# Editing a minibinder against an Endozoicomonas glutaredoxin

The target is a glutaredoxin from Endozoicomonas, possibly one domain of the full protein. The binder is a helical miniprotein of 86 residues.

Target sequence: MFKLKTVMLFLLALFVYQKWDLINNYFNPPPDFSVQHGGKVILYSAEWCGYCKETRKLLEHQNIPFYEYDIEKSAEGFKQFKRLKGKGVPLVFIGGEVVRGYDPSQILRLANEH

Starting binder: SKEEEEFMKTQIDLSIKRVFLSKELKEVKESGKLNKKKIEKLKKEIIGINKKQIKIVENFETDDEEFEALKAMLIIFAKIDIKELQ

The site has two parts. The target's largely hydrophobic N-terminal stretch, roughly M1 to I23, meets binder helices 1 and 3. A patch around target Y51, E54 and Y102 meets the end of binder helix 1, the following loop and helix 2.

All structures and effects on binding here are computed, not measured. Each mutant is made from the best design so far and compared with it.

## K26->Y/L70->I

Does K26->Y/L70->I improve, impair or maintain binding? It likely maintains it, so the starting design stays.

Binder K26 only grazes target D21, and tyrosine finds no lasting partner there. In helix 3, leucine 70 rests against target M8, whereas isoleucine leans toward target K5. Trading a marginal contact away and one aliphatic side chain for another appears to cost little.

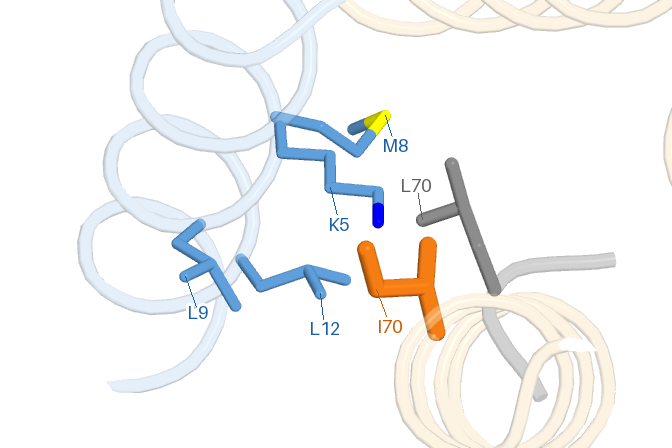
L70->I beside target K5, M8, L9 and L12, with the old side chain gray, the new one orange and target residues blue. Dashes in these pictures mark polar contacts in a single prediction; the text goes by what most predictions agree on, which may be fewer bonds.

## L34->P/N35->D/K36->E

Would L34->P/N35->D/K36->E be preferred over the best design so far? No, neither is predicted to bind better, and the edits are dropped.

Binder L34 touches target G50, Y51 and E54, while proline keeps only Y51. The backbone hydrogen bond from position 35 to Y51 survives. Reversing the charge at 36 removes the salt bridge to E54, but the glutamate hydrogen-bonds to target Y102. The salt bridge thus seems replaceable, at least in this combination.

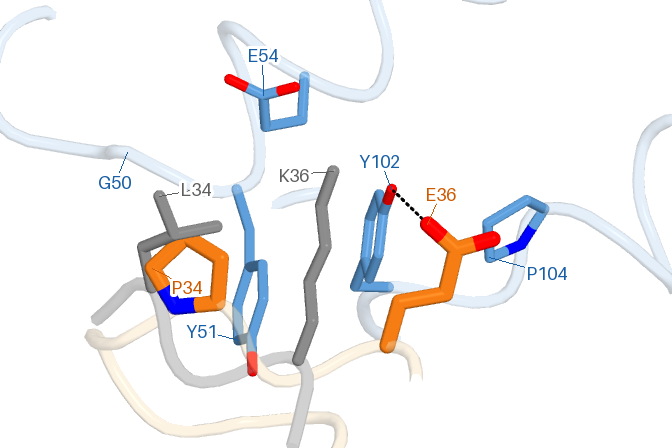
K36->E and L34->P near target G50, Y51, E54 and Y102.

## I16->F

Does I16->F tend to improve or spoil binding? It improves predicted binding greatly, and this mutant becomes the best design so far.

In binder helix 1, isoleucine 16 contacts target L11. Phenylalanine instead reaches F10 and L14, and further along the helix binder M8 and I12 pick up target F2. The larger ring probably covers this greasy face of the target helix more fully.

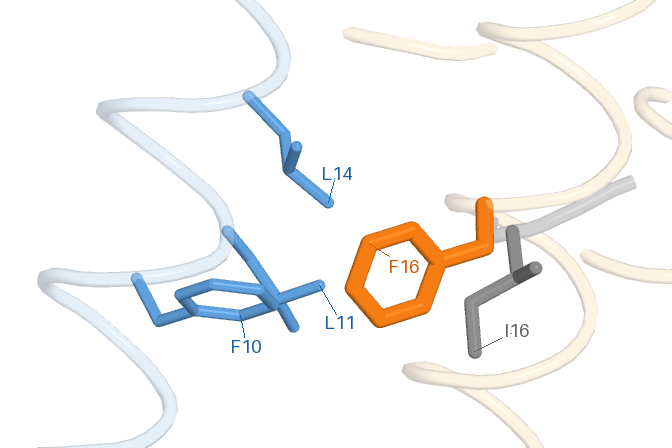
I16->F with target F10, L11 and L14.

## D81->S

How does D81->S compare with the best design so far in affinity? The prediction is a close match, so D81 stays.

This helix 3 aspartate hydrogen-bonds to target Q18 and forms a salt bridge with K19. The short, neutral serine holds neither, and binder R18 and S22 also lose Q18. These polar links may add little because water competes well for such groups.

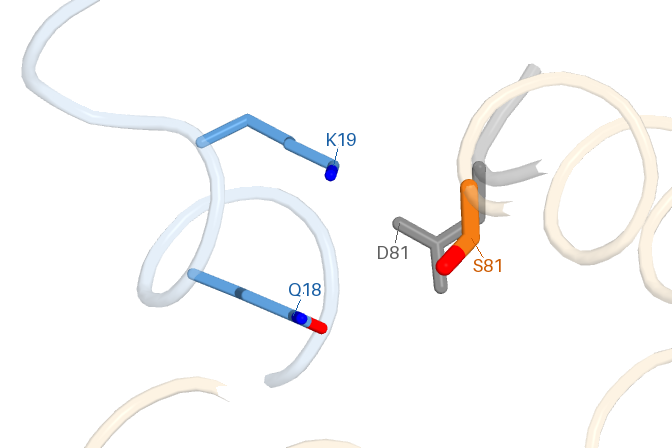
D81->S next to target Q18 and K19.

## M8->Q/G32->A/T62->S

Does M8->Q/G32->A/T62->S weaken or strengthen binding? It is predicted to strengthen it, and all three edits are carried forward.

Binder M8 lies against target F2, L4 and V7. Glutamine keeps V7 and hydrogen-bonds to the backbone of F2, while binder E4 and F7 gain contact with L4, and F7 with target M8 too. In the loop, G32 makes backbone hydrogen bonds to target G50, Y51 and V89, which alanine exchanges for contact with W48. Position 62 has no stable partner either way. The gain cannot be assigned to any one edit.

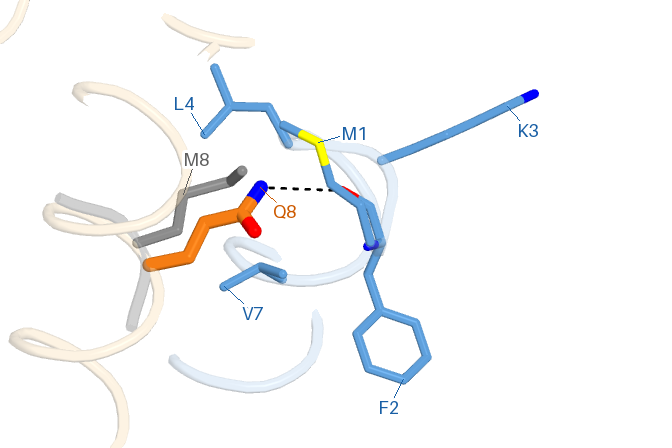
M8->Q among target M1, F2, K3, L4 and V7.

## L34->G

What is the likely effect of L34->G? A loss in binding is expected, so leucine stays.

In the binder loop, L34 covers target G50 and Y51, but glycine hardly reaches Y51. Binder K29 also loses its packing against target G101 and Y102. Proline, tolerated here alongside other edits, still offered Y51 a nonpolar surface. Glycine offers almost none and may loosen the loop as well.

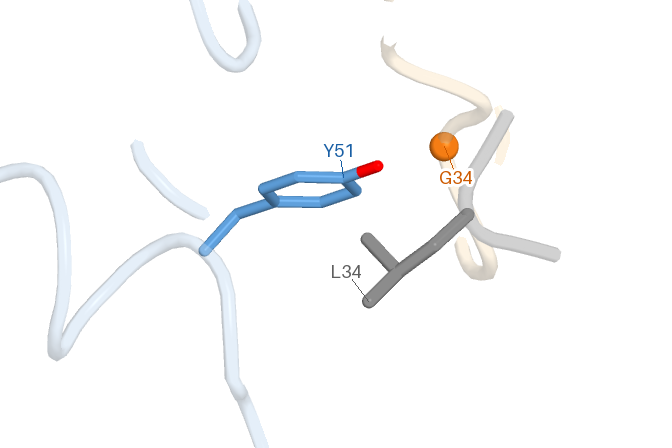
L34->G near target Y51, with the old binder laid onto the new pose.

## L34->W/F77->E

Is L34->W/F77->E likely to improve, impair or maintain binding? It likely impairs it severely, and both edits are discarded.

Tryptophan 34 keeps target Y51 and spreads onto G101 and Y102, where binder K29 loses its packing and a backbone hydrogen bond. In helix 3, F77 lies against target L12 and F15, whereas glutamate keeps only F15. Crowding in the loop and a charge beside a hydrophobic surface are both plausible causes.

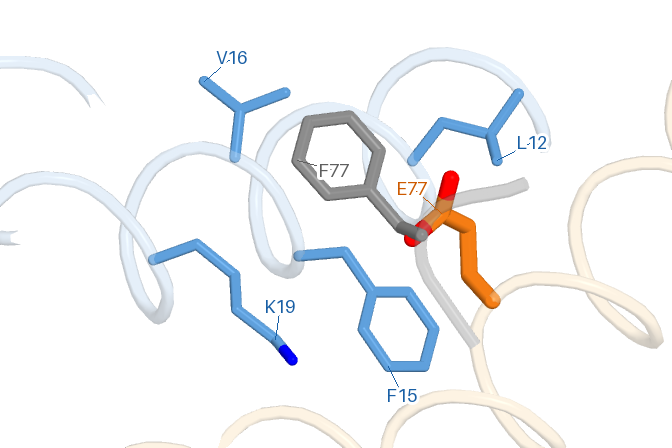
F77->E facing target L12, F15, V16 and K19.

## I12->F/V28->I/K36->I

Would I12->F/V28->I/K36->I be favored over the best design so far? No, it is predicted to bind far worse and is set aside.

Before the edits, binder I12 touches target V7, V28 brushes Y51, and K36 rests on Y102 while pairing with E54. The mutant cannot be placed reliably on the target, so there are no new contacts to explain the result.

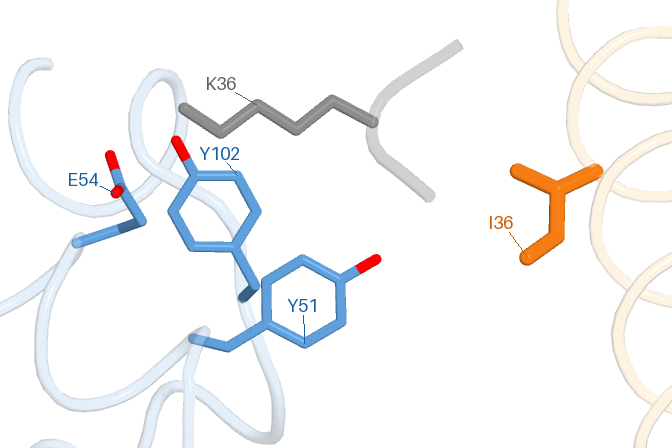
K36->I near target Y51, E54 and Y102, with the mutant laid onto the earlier design's pose.

## Q8->W

Does Q8->W tend to help or spoil binding? It spoils predicted binding badly, so glutamine stays.

Tryptophan at binder position 8 touches target L4, V7 and L11, but gives up the hydrogen bond to the F2 backbone. Binder E4 and F7 lose target L4, and F7 loses target M8. The bulky ring probably displaces its neighbors, so a hydrophobic surface does not necessarily welcome a bigger hydrophobe.

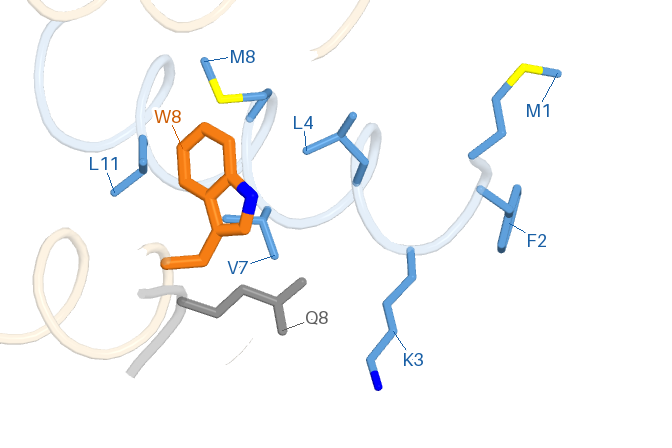
Q8->W beside target F2, L4, V7, M8 and L11.

## E84->Q

How does the affinity of E84->Q compare with that of the best design so far? The two are computed to be about equal, and E84 stays.

At the end of binder helix 3, glutamate forms a salt bridge with target K19 and touches L22. The similarly shaped glutamine keeps L22 and hydrogen-bonds to K19. As with D81->S, a charge pair with this lysine looks dispensable.

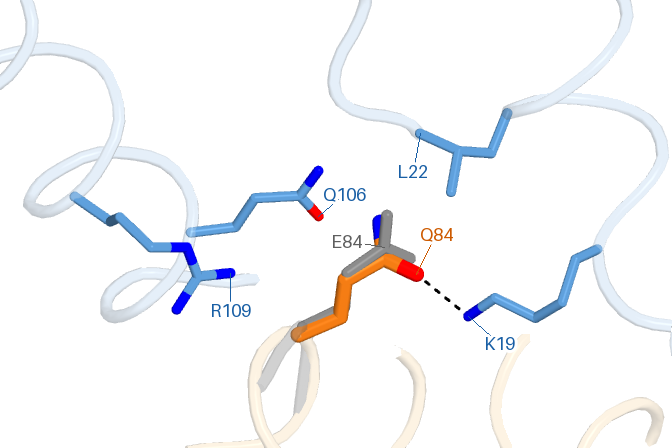
E84->Q with target K19, L22, Q106 and R109.

## E5->H/Q11->Y/F77->L

Does E5->H/Q11->Y/F77->L strengthen or weaken binding? It is predicted to weaken it sharply, and none of the edits is kept.

Binder E5 touches target M1, while histidine has no consistent contact. Position 11 meets target L11 as either glutamine or tyrosine. Leucine 77 keeps target F15 but loses L12, just as glutamate did. That shared loss suggests phenylalanine's reach matters, although neither mutant changes position 77 alone.

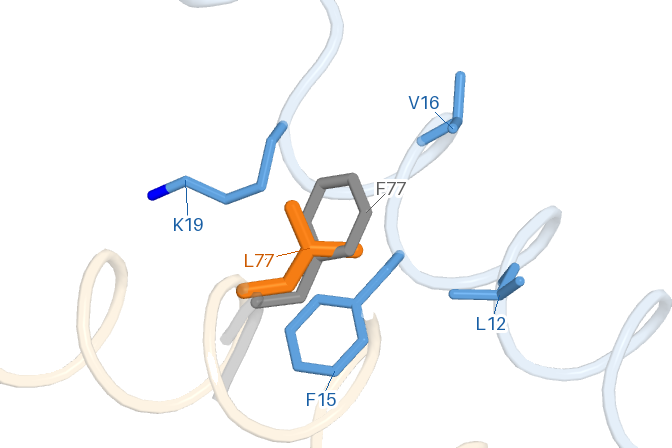
F77->L facing target L12, F15, V16 and K19.

## L74->Y

What is L74->Y likely to do? No real change in binding is expected, so leucine stays.

This helix 3 position of the binder contacts target M8, L11, L12 and F15 with either side chain. Binder A78 and D81 gain contact with F15, to no evident benefit. There seems to be room for a ring, but leucine already covers the same residues.

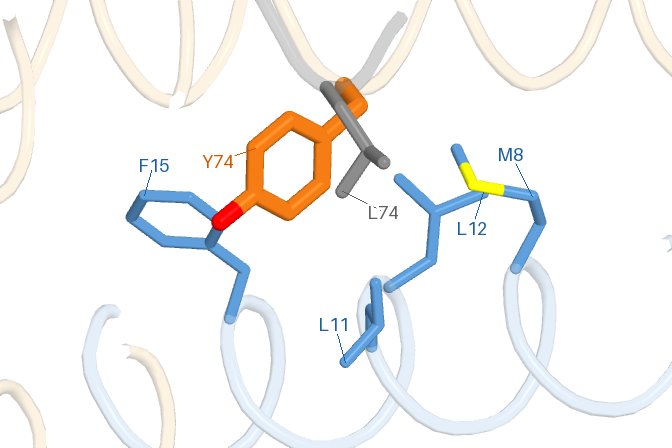
L74->Y against target M8, L11, L12 and F15.

## Q8->I/S15->L

Should Q8->I/S15->L improve, impair or maintain binding? It likely impairs it greatly, and the edits are dropped.

Isoleucine 8 touches target F2 and V7 but cannot make glutamine's side-chain hydrogen bond. Binder S15 only skims target L11 and L14, whereas leucine settles against L11. As with Q8->W, binder E4 and F7 lose target L4. The start of helix 1 probably sits less well, though either edit could be responsible.

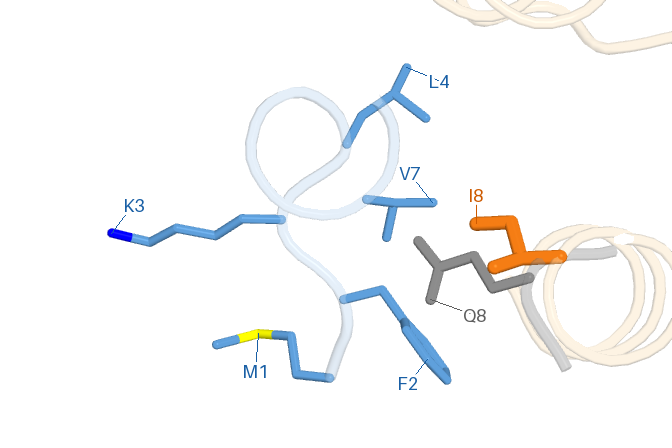
Q8->I among target M1, F2, K3, L4 and V7.

## R18->Y/K36->N/L74->M

Would R18->Y/K36->N/L74->M be preferred for engaging the target? No, the best design so far is predicted to bind far better and remains in place.

Binder R18 lies against target F15 and hydrogen-bonds to Q18, while tyrosine keeps only F15. Asparagine 36 trades target E54 and Y102 for hydrogen bonds to Y51. Methionine 74 holds target M8 and L12 but loses L11 and F15. Binder K26 also ends up near the like-charged target K87. With both parts of the site disturbed, no single cause stands out.

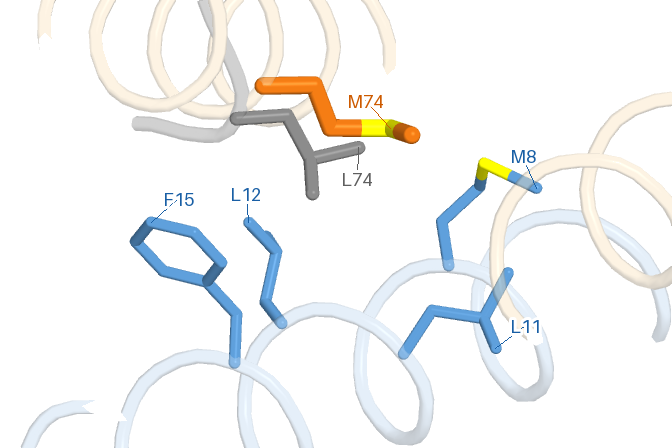
L74->M beside target M8, L11, L12 and F15.

## E5->D/L34->M

Does E5->D/L34->M tend to improve or spoil binding? It improves predicted binding, and this mutant becomes the best design so far.

Binder position 5 moves from touching target M1 to a salt bridge with K3. Methionine 34 covers target G50 and Y51 as leucine does, and binder V28 gains a backbone hydrogen bond to Y51. The new charge pair, the more flexible side chain or both may help. Binder Q8 gains target L4 and loses its hydrogen bond to F2, so that bond appears nonessential.

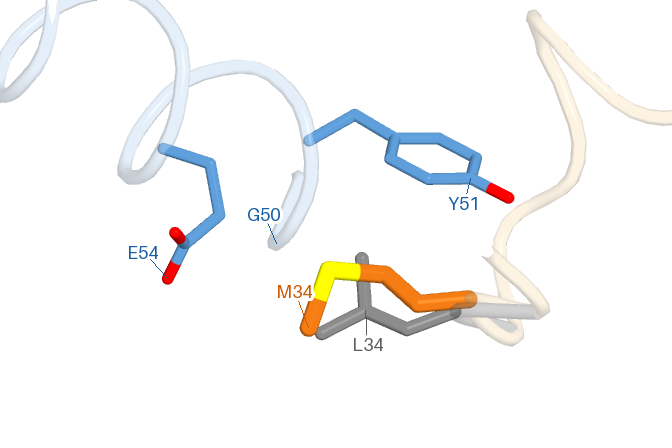
L34->M with target G50, Y51 and E54.

## F67->Y/L74->M

How does F67->Y/L74->M compare with the best design so far in affinity? It is predicted to match it closely, and neither edit is adopted.

In binder helix 3, tyrosine 67 keeps phenylalanine's contacts with target L4 and M8. Methionine 74 loses F15 but holds M8, L11 and L12. This tolerance suggests that L74->M was not by itself behind the large drop with R18->Y/K36->N/L74->M.

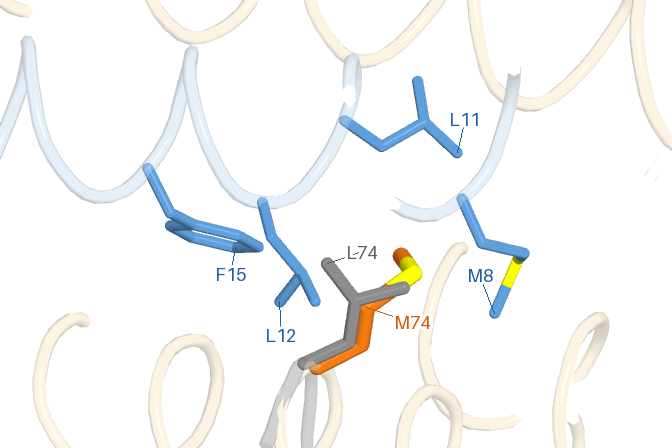
L74->M near target M8, L11, L12 and F15.

## The resulting design

The best design overall carries E5->D/M8->Q/I16->F/G32->A/L34->M/T62->S. It is predicted to bind far better than the starting binder, with a confidently modelled interface.

Final binder: SKEEDEFQKTQIDLSFKRVFLSKELKEVKESAKMNKKKIEKLKKEIIGINKKQIKIVENFESDDEEFEALKAMLIIFAKIDIKELQ

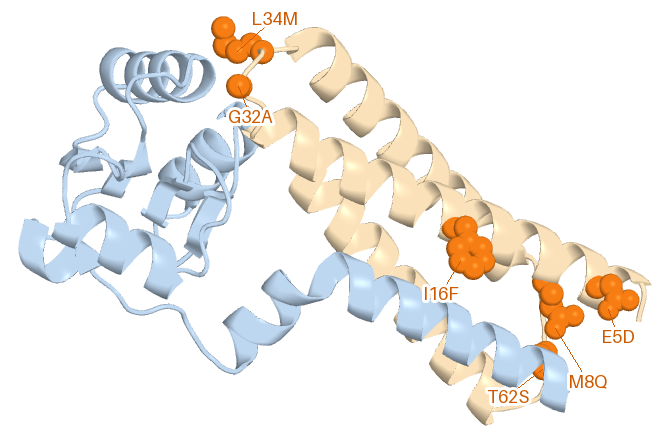
The whole final complex, with the target pale blue, the binder pale orange and side chains that differ from the start as orange spheres.

## What this target wants

The predictions favor well-fitted hydrophobic cover of the target's N-terminal helix. The clearest case is phenylalanine at binder position 16, against target F10 and L14. In binder helix 3, F67, L70, L74 and F77 cover target L4, M8, L12 and F15. Positions 67, 70 and 74 accept the other largely nonpolar residues tried, while F77 seems best left alone.

Near the target's N-terminus, the predictions favor slender glutamine at binder position 8, with aspartate at 5 pairing with target K3, although both arrived with other edits. At the second patch, they favor a medium-sized nonpolar residue such as methionine at binder position 34 over target Y51, leaving binder K29 its place against G101, Y102 and D103.

The salt bridges from binder positions 81 and 84 to target K19 each appear optional. The edits most clearly worth avoiding are tryptophan at binder position 8 and glycine at 34. Isoleucine at 8, tryptophan at 34, and glutamate or leucine at 77 also call for caution, though they were only tried in combinations.